A leucine on one of the target's helices is the landmark of this site: the starting binder touches it with three side chains and hydrogen-bonds to its backbone with a fourth. The target is an anti-sigma factor antagonist from a Bacillota bacterium, possibly a single domain of it, and the binder is a three-helix miniprotein of 63 residues. All structures and binding outcomes here are predicted, not measured.

Target sequence: MKIDVRVIGRVLVVDILGELDLNTAPSFRDVVEEQLDANPDINDILLVMRYVTFIDSSGLGVILGRYKRLRPHGGNVIVAAPSPQARKALELSGLAGIIPICDTEDEAWAKAVGV

Starting binder: MSEITEELREFMRVVFKRAKETKDPEDLRFLIDVLKELAENFPSVKEEAEEYLKKLEEAFASQ

In silico complex, binder last:
């Protein structure tokens, strides 16, 4: 798994390449938590999943855990451009009912900065 | 707070419903694993997640 992060305004943009599963979910959590700790003004996470090749229940769990952290302050997690595999997992589980899924990064960005 | 807990409860209801409805064994396994993930890592809903897991086991034990 490769993970790239950048802060733009109050949005943490997270780009994931590869597997988000039992083996890689801890690394995802640690990287995102480090950014949230270092940048307390972050309100939203924009999660780009274009090149996610596999995601399991552990992957959904760490995504949901980041949402739980942001939710008390009105923040959100938004998924952008999910691969077919990521889309299937998010839609099958029903997590899309909590975490918006956008087909493109531009659409997701517009939703994240709609403040 | 109670708002996130209620969102987690609604999420589990959807997972449970889809697990009961699916005819795909791989999808069923994935959905069961989601409930296990909630039971293990989301203390505010642990008991509810475990209750759903028991209900699924009972529903399929007669099959």
């Amino acid at each position: 798994m490769k993970i790239d992060v950048r802060v733009i305004g109050r949005v943490l943009v997270v780009d994931i390449l590869g597997e988000l599963d039992l083996n890689t979910a801890p690394s995802f959590r640690d990287v995102v938590e480090e950014q949230l700790d270092a940048n307390p003004d972050i309100n939203d996470i924009l999660l780009v999943m274009r090149y996610v090749t596999f995601i399991d229940s552990s992957g959904l769990g760490v995504i949901l855990g980041r949402y739980k952290r942001l939710r008390p302050h009105g923040g959100n997690v938004i998924v952008a451009a999910p691969s077919p595999q990521a889309r299937k997992a998010l839609e099958l589980s029903g997590l899309a009912g909590i975490i918006p899924i956008c087909d493109t990064e531009d659409e997701a960005w517009a939703k994240a900065v709609g403040v | 707070m109670s708002e996130i807990t209620e969102e987690l409860r609604e999420f589990m209801r959807v997972v449970f419903k889809r697990a009961k409805e699916t005819k795909d064994p791989e999808d069923l396994r994935f959905l069961i694993d989601v409930l296990k993930e909630l039971a293990e890592n989301f203390p505010s809903v642990k008991e509810e997640a475990e209750e759903y897991l028991k209900k699924l086991e009972e529903a399929f034990a007669s099959q």

That leucine is the target's L92, met by the binder's R18, D27, F30 and L31. The binder's F11 lies on a hydrophobic patch around target L64, L95 and I98, while its E3, I4 and E7 face the target's Y67, K68 and R71. Each variant below mutates the working design, meaning the best binder so far.

## I4V and V34T

Is the I4V and V34T variant likely to gain or lose affinity? It is predicted to lose affinity.

On binder helix 1, valine keeps the contacts of I4 with target Y67, K68 and R71, though the binder's E7 stops packing against that tyrosine. On helix 2, V34 rests against target S57, whereas threonine only grazes S57 and L60. These small shifts do not reveal which mutation is responsible, and the starting design stays.

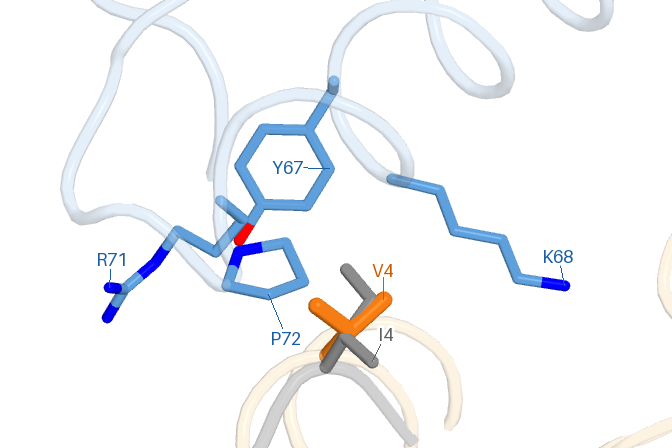
I4V beside target Y67, K68, R71 and P72, with the old side chain gray, the new one orange and the target's residues blue. Dashes in these pictures mark polar contacts in a single prediction; only those that persist from model to model count as bonds in the text.

## D27M and V34Q

Are D27M and V34Q together neutral for binding? No, they are predicted to be highly detrimental.

The binder's D27, on helix 2, forms a salt bridge with target K88 and leans on L92. Methionine has no charge to offer that lysine, and glutamine puts a longer, polar side chain beside target S57. The variant cannot be placed reliably on the target, so its new contacts are unknown.

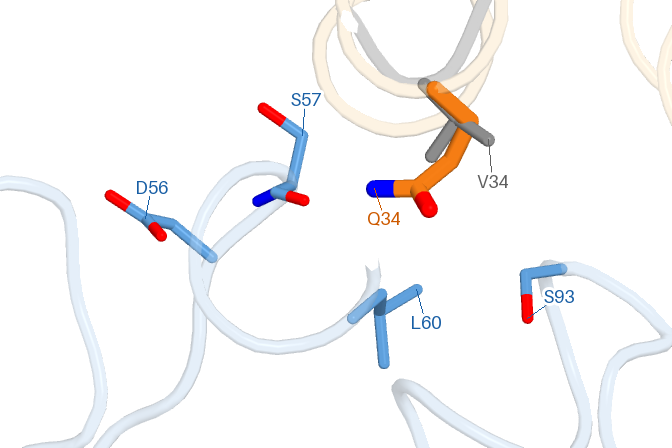
V34Q, with the variant laid onto the earlier design's pose, near target D56, S57, L60 and S93.

## V14L and D27L

Does binding survive V14L and D27L intact? No, it is expected to weaken sharply.

V14, on binder helix 1, only skims target S93 and G94, and leucine adds bulk there. At position 27, leucine resembles aspartate in shape but cannot pair with target K88. No convincing bound arrangement emerges; the lost charge is a plausible cause, though V14L may contribute.

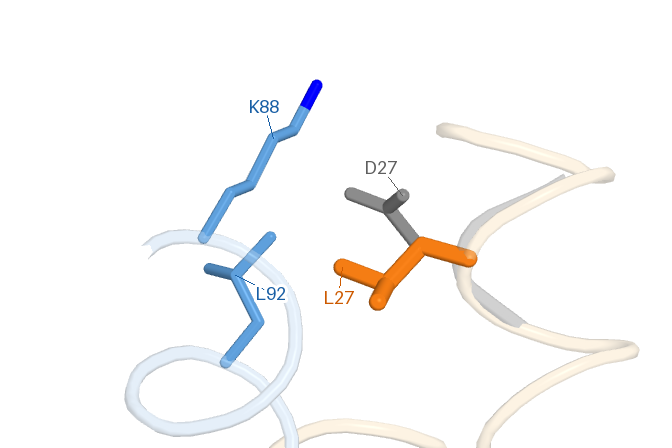
D27L beside target K88 and L92.

## F11I and E37K

F11I with E37K: good idea or bad idea for binding? A bad one by prediction, with a large drop.

The ring of binder F11 spans target L64, S93, G94, L95 and I98, while isoleucine reaches only the three hydrophobic residues. On helix 2, E37K reverses a charge, keeps target S57 and trades G61 for S58. Elsewhere, the binder's E7, V14 and R18 gain packing, while its E3 and F42 lose some. Poorer coverage of the patch may explain the drop, but so may the new lysine.

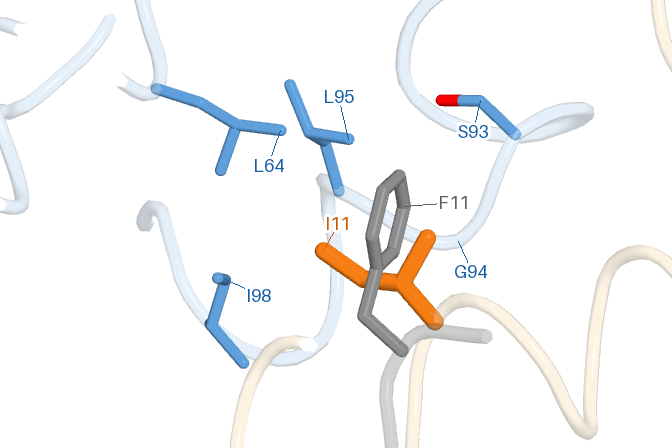
F11I among target L64, S93, G94, L95 and I98.

## D27V and F30I

Should we expect D27V with F30I to keep, gain or lose binding? A heavy loss is predicted.

The binder's F30 is the broadest contact on helix 2, touching target D56, L60, A89, L92 and S93. This variant gives up both that ring and the charge facing target K88. It has no dependable placement, so the two costs cannot be separated.

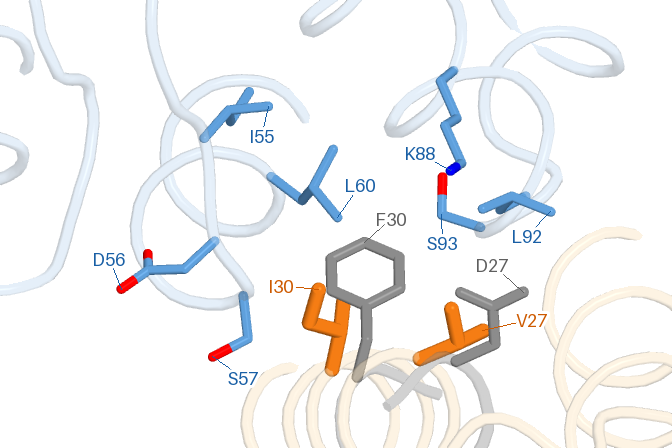
F30I and D27V near target D56, L60, K88, L92 and S93.

## I4V and E48L

If your budget covers only variants that improve binding, does I4V with E48L qualify? It does not, as predicted binding is flat.

Valine here leaves target Y67 and touches K68, R71 and P72, and the binder's E3, E7 and L8 each shed some packing. Position 48, on binder helix 3, has no lasting contact as either residue. Packing at this end of the site seems to have some slack. Neither mutation is kept.

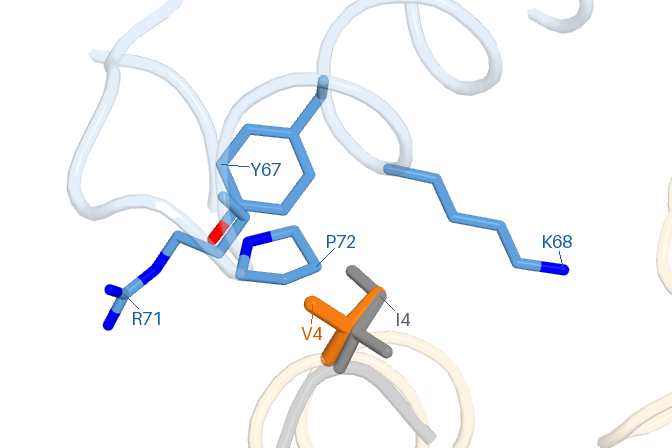
I4V next to target Y67, K68, R71 and P72.

## D27L and E37N

Will D27L with E37N gain or lose affinity? It is predicted to lose a great deal.

Two acids leave binder helix 2: D27, which pairs with target K88, and E37, which lies against target S57 and G61 without a salt bridge. The new complex is too uncertain to read. Losing D27 is the likelier cause, since it is the common thread with three earlier steep declines.

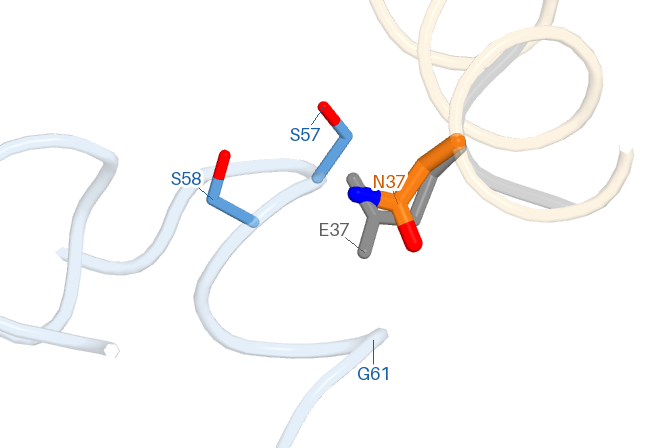
E37N beside target S57, S58 and G61.

## M12A and V34T

Is M12A with V34T a neutral change as far as binding goes? No, it is predicted to be beneficial, and this variant becomes the working design.

Position 12, on binder helix 1, makes no consistent target contact as methionine or alanine. T34 again just brushes target S57 and L60, where valine sat against S57. The contacts do not explain the gain. V34T also appears in a variant that fares worse, so it cannot simply take the credit.

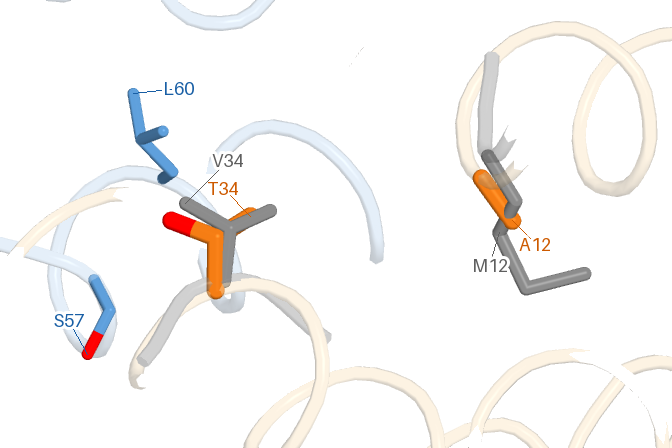
V34T and M12A, with target S57 and L60.

## V14H and D27L

Does binding come through V14H and D27L intact? No, modelled binding weakens greatly.

The binder's H14 settles against target G94, which valine hardly reached. L27 still touches target L92, but the salt bridge to K88 is gone. Packing also disappears between binder E7 and target R71, binder V15 and target S93, and binder F30 and target L92. Hydrophobic contact at position 27 appears to be a poor substitute for the charge.

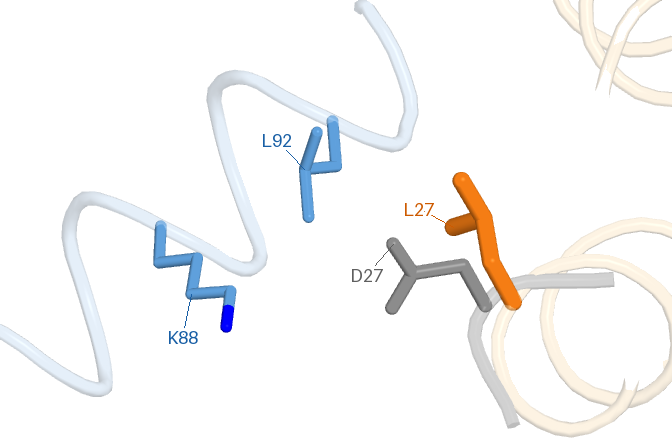
D27L with target K88 and L92.

## E6R and S44E

Are E6R and S44E a good idea or a bad one for binding? A good one: predicted affinity rises, and both join the working design.

S44, in the loop after binder helix 2, has no regular target partner. The longer, negative glutamate lies along target K68 and forms a salt bridge with it. Position 6, on helix 1, stays clear of the target before and after. The new ion pair is the natural explanation, although no variant separates it from E6R.

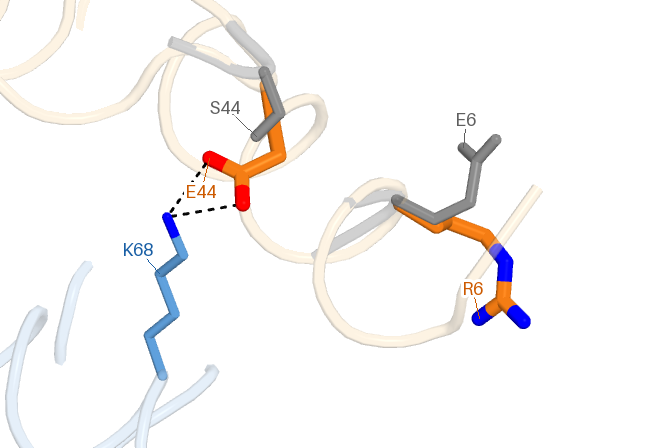
S44E and E6R, with target K68.

## E37V and E48D

Is the E37V and E48D variant expected to keep, gain or lose binding? It is expected to keep it, and the working design is unchanged.

Valine at binder position 37 holds on to target S57 but not G61, and binder V15 slips off target S93. Position 48 remains outside the interface. The charge of E37 therefore looks dispensable.

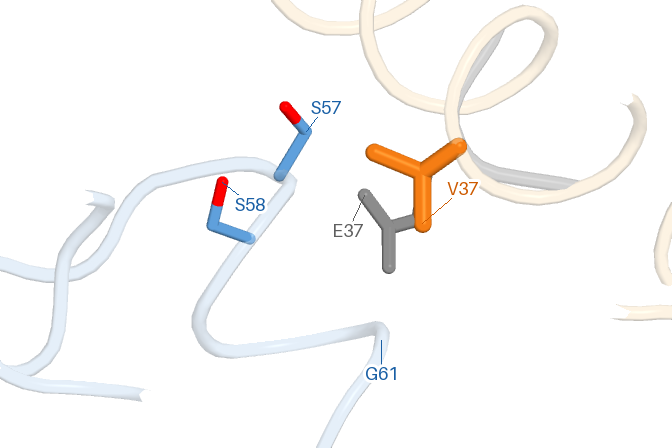
E37V near target S57, S58 and G61.

## I4E and E44Q

Would I4E with E44Q earn a place on a list reserved for improved binders? No, predicted binding falls a long way.

Glutamate at binder position 4 touches target R71 and P72, giving up isoleucine's packing against Y67 and K68. Q44 still lies against target K68, but a hydrogen bond replaces the salt bridge. Binder F11 also loses target I98. Less hydrophobic cover and a missing ion pair could both contribute.

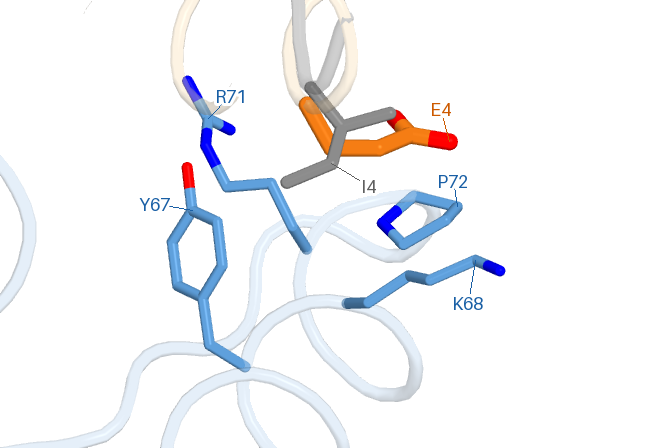
I4E beside target Y67, K68, R71 and P72.

## R18N and D33N

Are R18N and D33N likely to raise or lower affinity? Probably neither: predicted affinity holds, and they are not adopted.

R18, on binder helix 1, hydrogen-bonds to the backbone of target E91 and L92. The shorter asparagine retains the L92 bond, which may be enough. Position 33, on helix 2, scarcely reaches target S57 in either form.

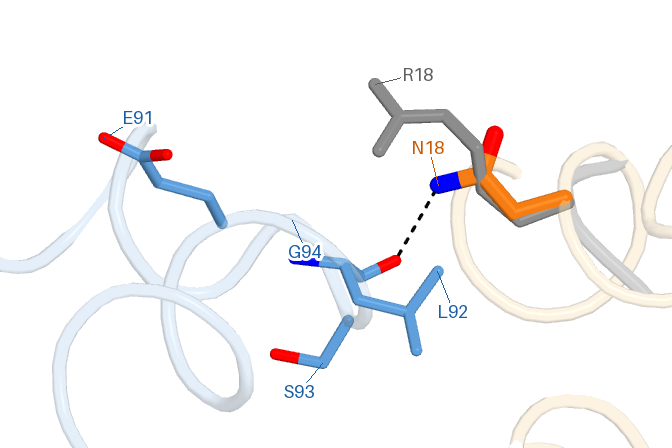
R18N near target E91, L92, S93 and G94.

## T22V and S62N

Is the pairing of T22V and S62N neutral for binding? Yes, it is computed to be neutral, so the working design stands.

In the binder's first loop, valine brushes target L92, where threonine had no stable contact. Position 62, on helix 3, stays away from the target. Target S93 gains binder L31 as a partner and loses V15, apparently an even exchange.

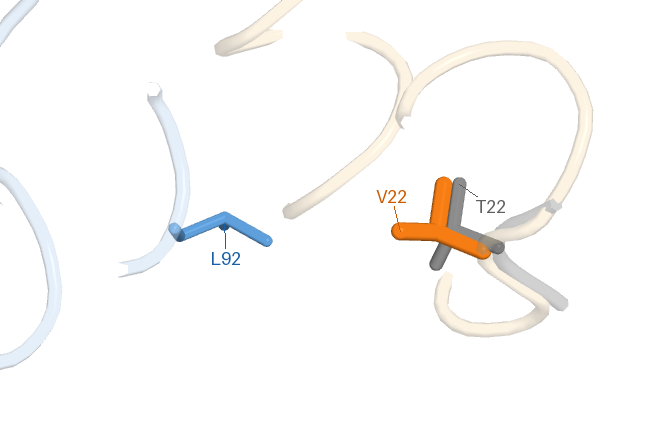
T22V beside target L92.

## E37V and A59K

What about E37V with A59K, good or bad for binding? Neither, really. Predicted binding holds steady, and the pair is left behind.

Valine again keeps target S57 and lets go of G61, and binder V15 again loses target S93. A59K adds a charge on helix 3 without engaging the target. This supports the view that position 37 does not need an acid.

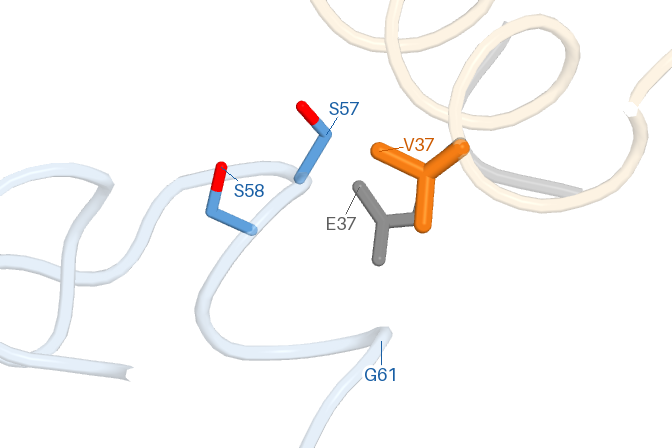
E37V with target S57, S58 and G61.

## I4V and E7A

Would you expect I4V with E7A to keep, gain or lose binding? It is predicted to keep it, without displacing the working design.

Binder E7 hydrogen-bonds to target Y67 and forms a salt bridge with R71. Alanine does neither, but nestles against target Y67 and I98. V4 retains isoleucine's partners and adds target P72. The new packing may compensate, or binder E3 may already satisfy target R71. Evidently a salt bridge is not always essential.

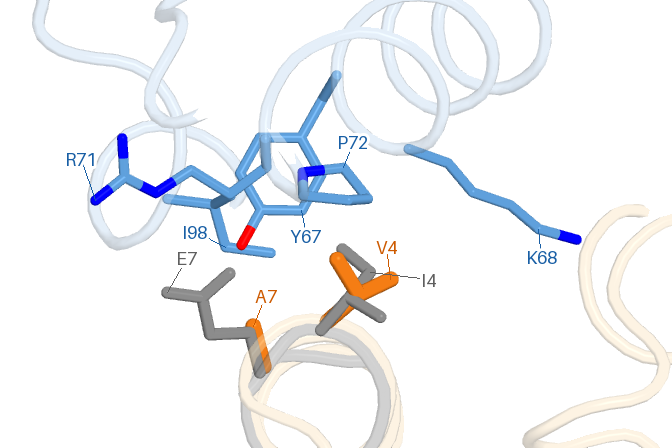
I4V and E7A among target Y67, K68, R71, P72 and I98.

## F11T and R18E

With funds only for better binders, would F11T with R18E qualify? It would not, as computed binding drops steeply.

Small, polar threonine makes only glancing contact with target S93, L95 and I98, on the patch that phenylalanine covered. Glutamate cannot donate arginine's hydrogen bonds to the backbone of target E91 and L92, and hardly meets L92. Binder V14 gains target G94, but F30 loses packing with target S93, and E44 with target K68. Either mutation could account for much of the loss.

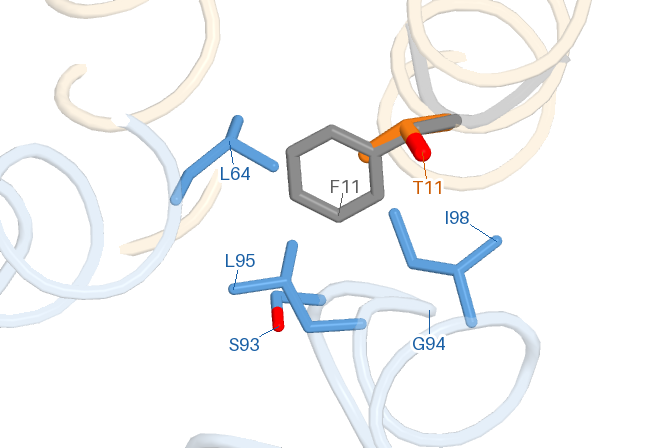
F11T among target L64, S93, G94, L95 and I98.

## What this target wants

The best design overall carries M12A, V34T, E6R and S44E. It is predicted to bind better than the start, with a confidently modelled interface.

Final binder: MSEITRELREFARVVFKRAKETKDPEDLRFLIDTLKELAENFPEVKEEAEEYLKKLEEAFASQ

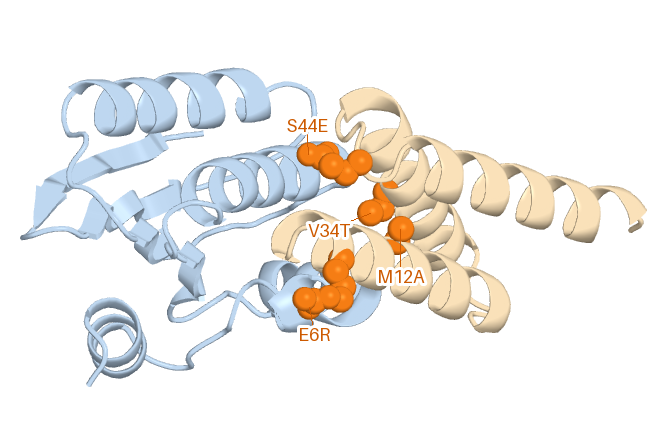
The final complex, with the target pale blue, the binder pale orange and the side chains that differ from the start as orange spheres.

The predictions favor an aromatic center: binder F11 over target L64, L95 and I98, and binder F30 against target L60, A89 and L92. The binder's F42, never varied, covers target G61, L64, G65 and K68. They also favor an acid at each flank, with binder D27 facing target K88 and binder E44 facing target K68. Binder position 4 appears to suit a branched hydrophobic residue, and position 18 a hydrogen-bond donor for the backbone of target L92.

There is room for alanine at binder position 7, valine at 37 and the changes tried on helix 3. The changes to avoid are a hydrophobic residue in place of D27, smaller side chains at 11 or 30, and acids at 4 or 18. Because the mutations come in pairs, each rule is an inference; keeping D27 has the most consistent support.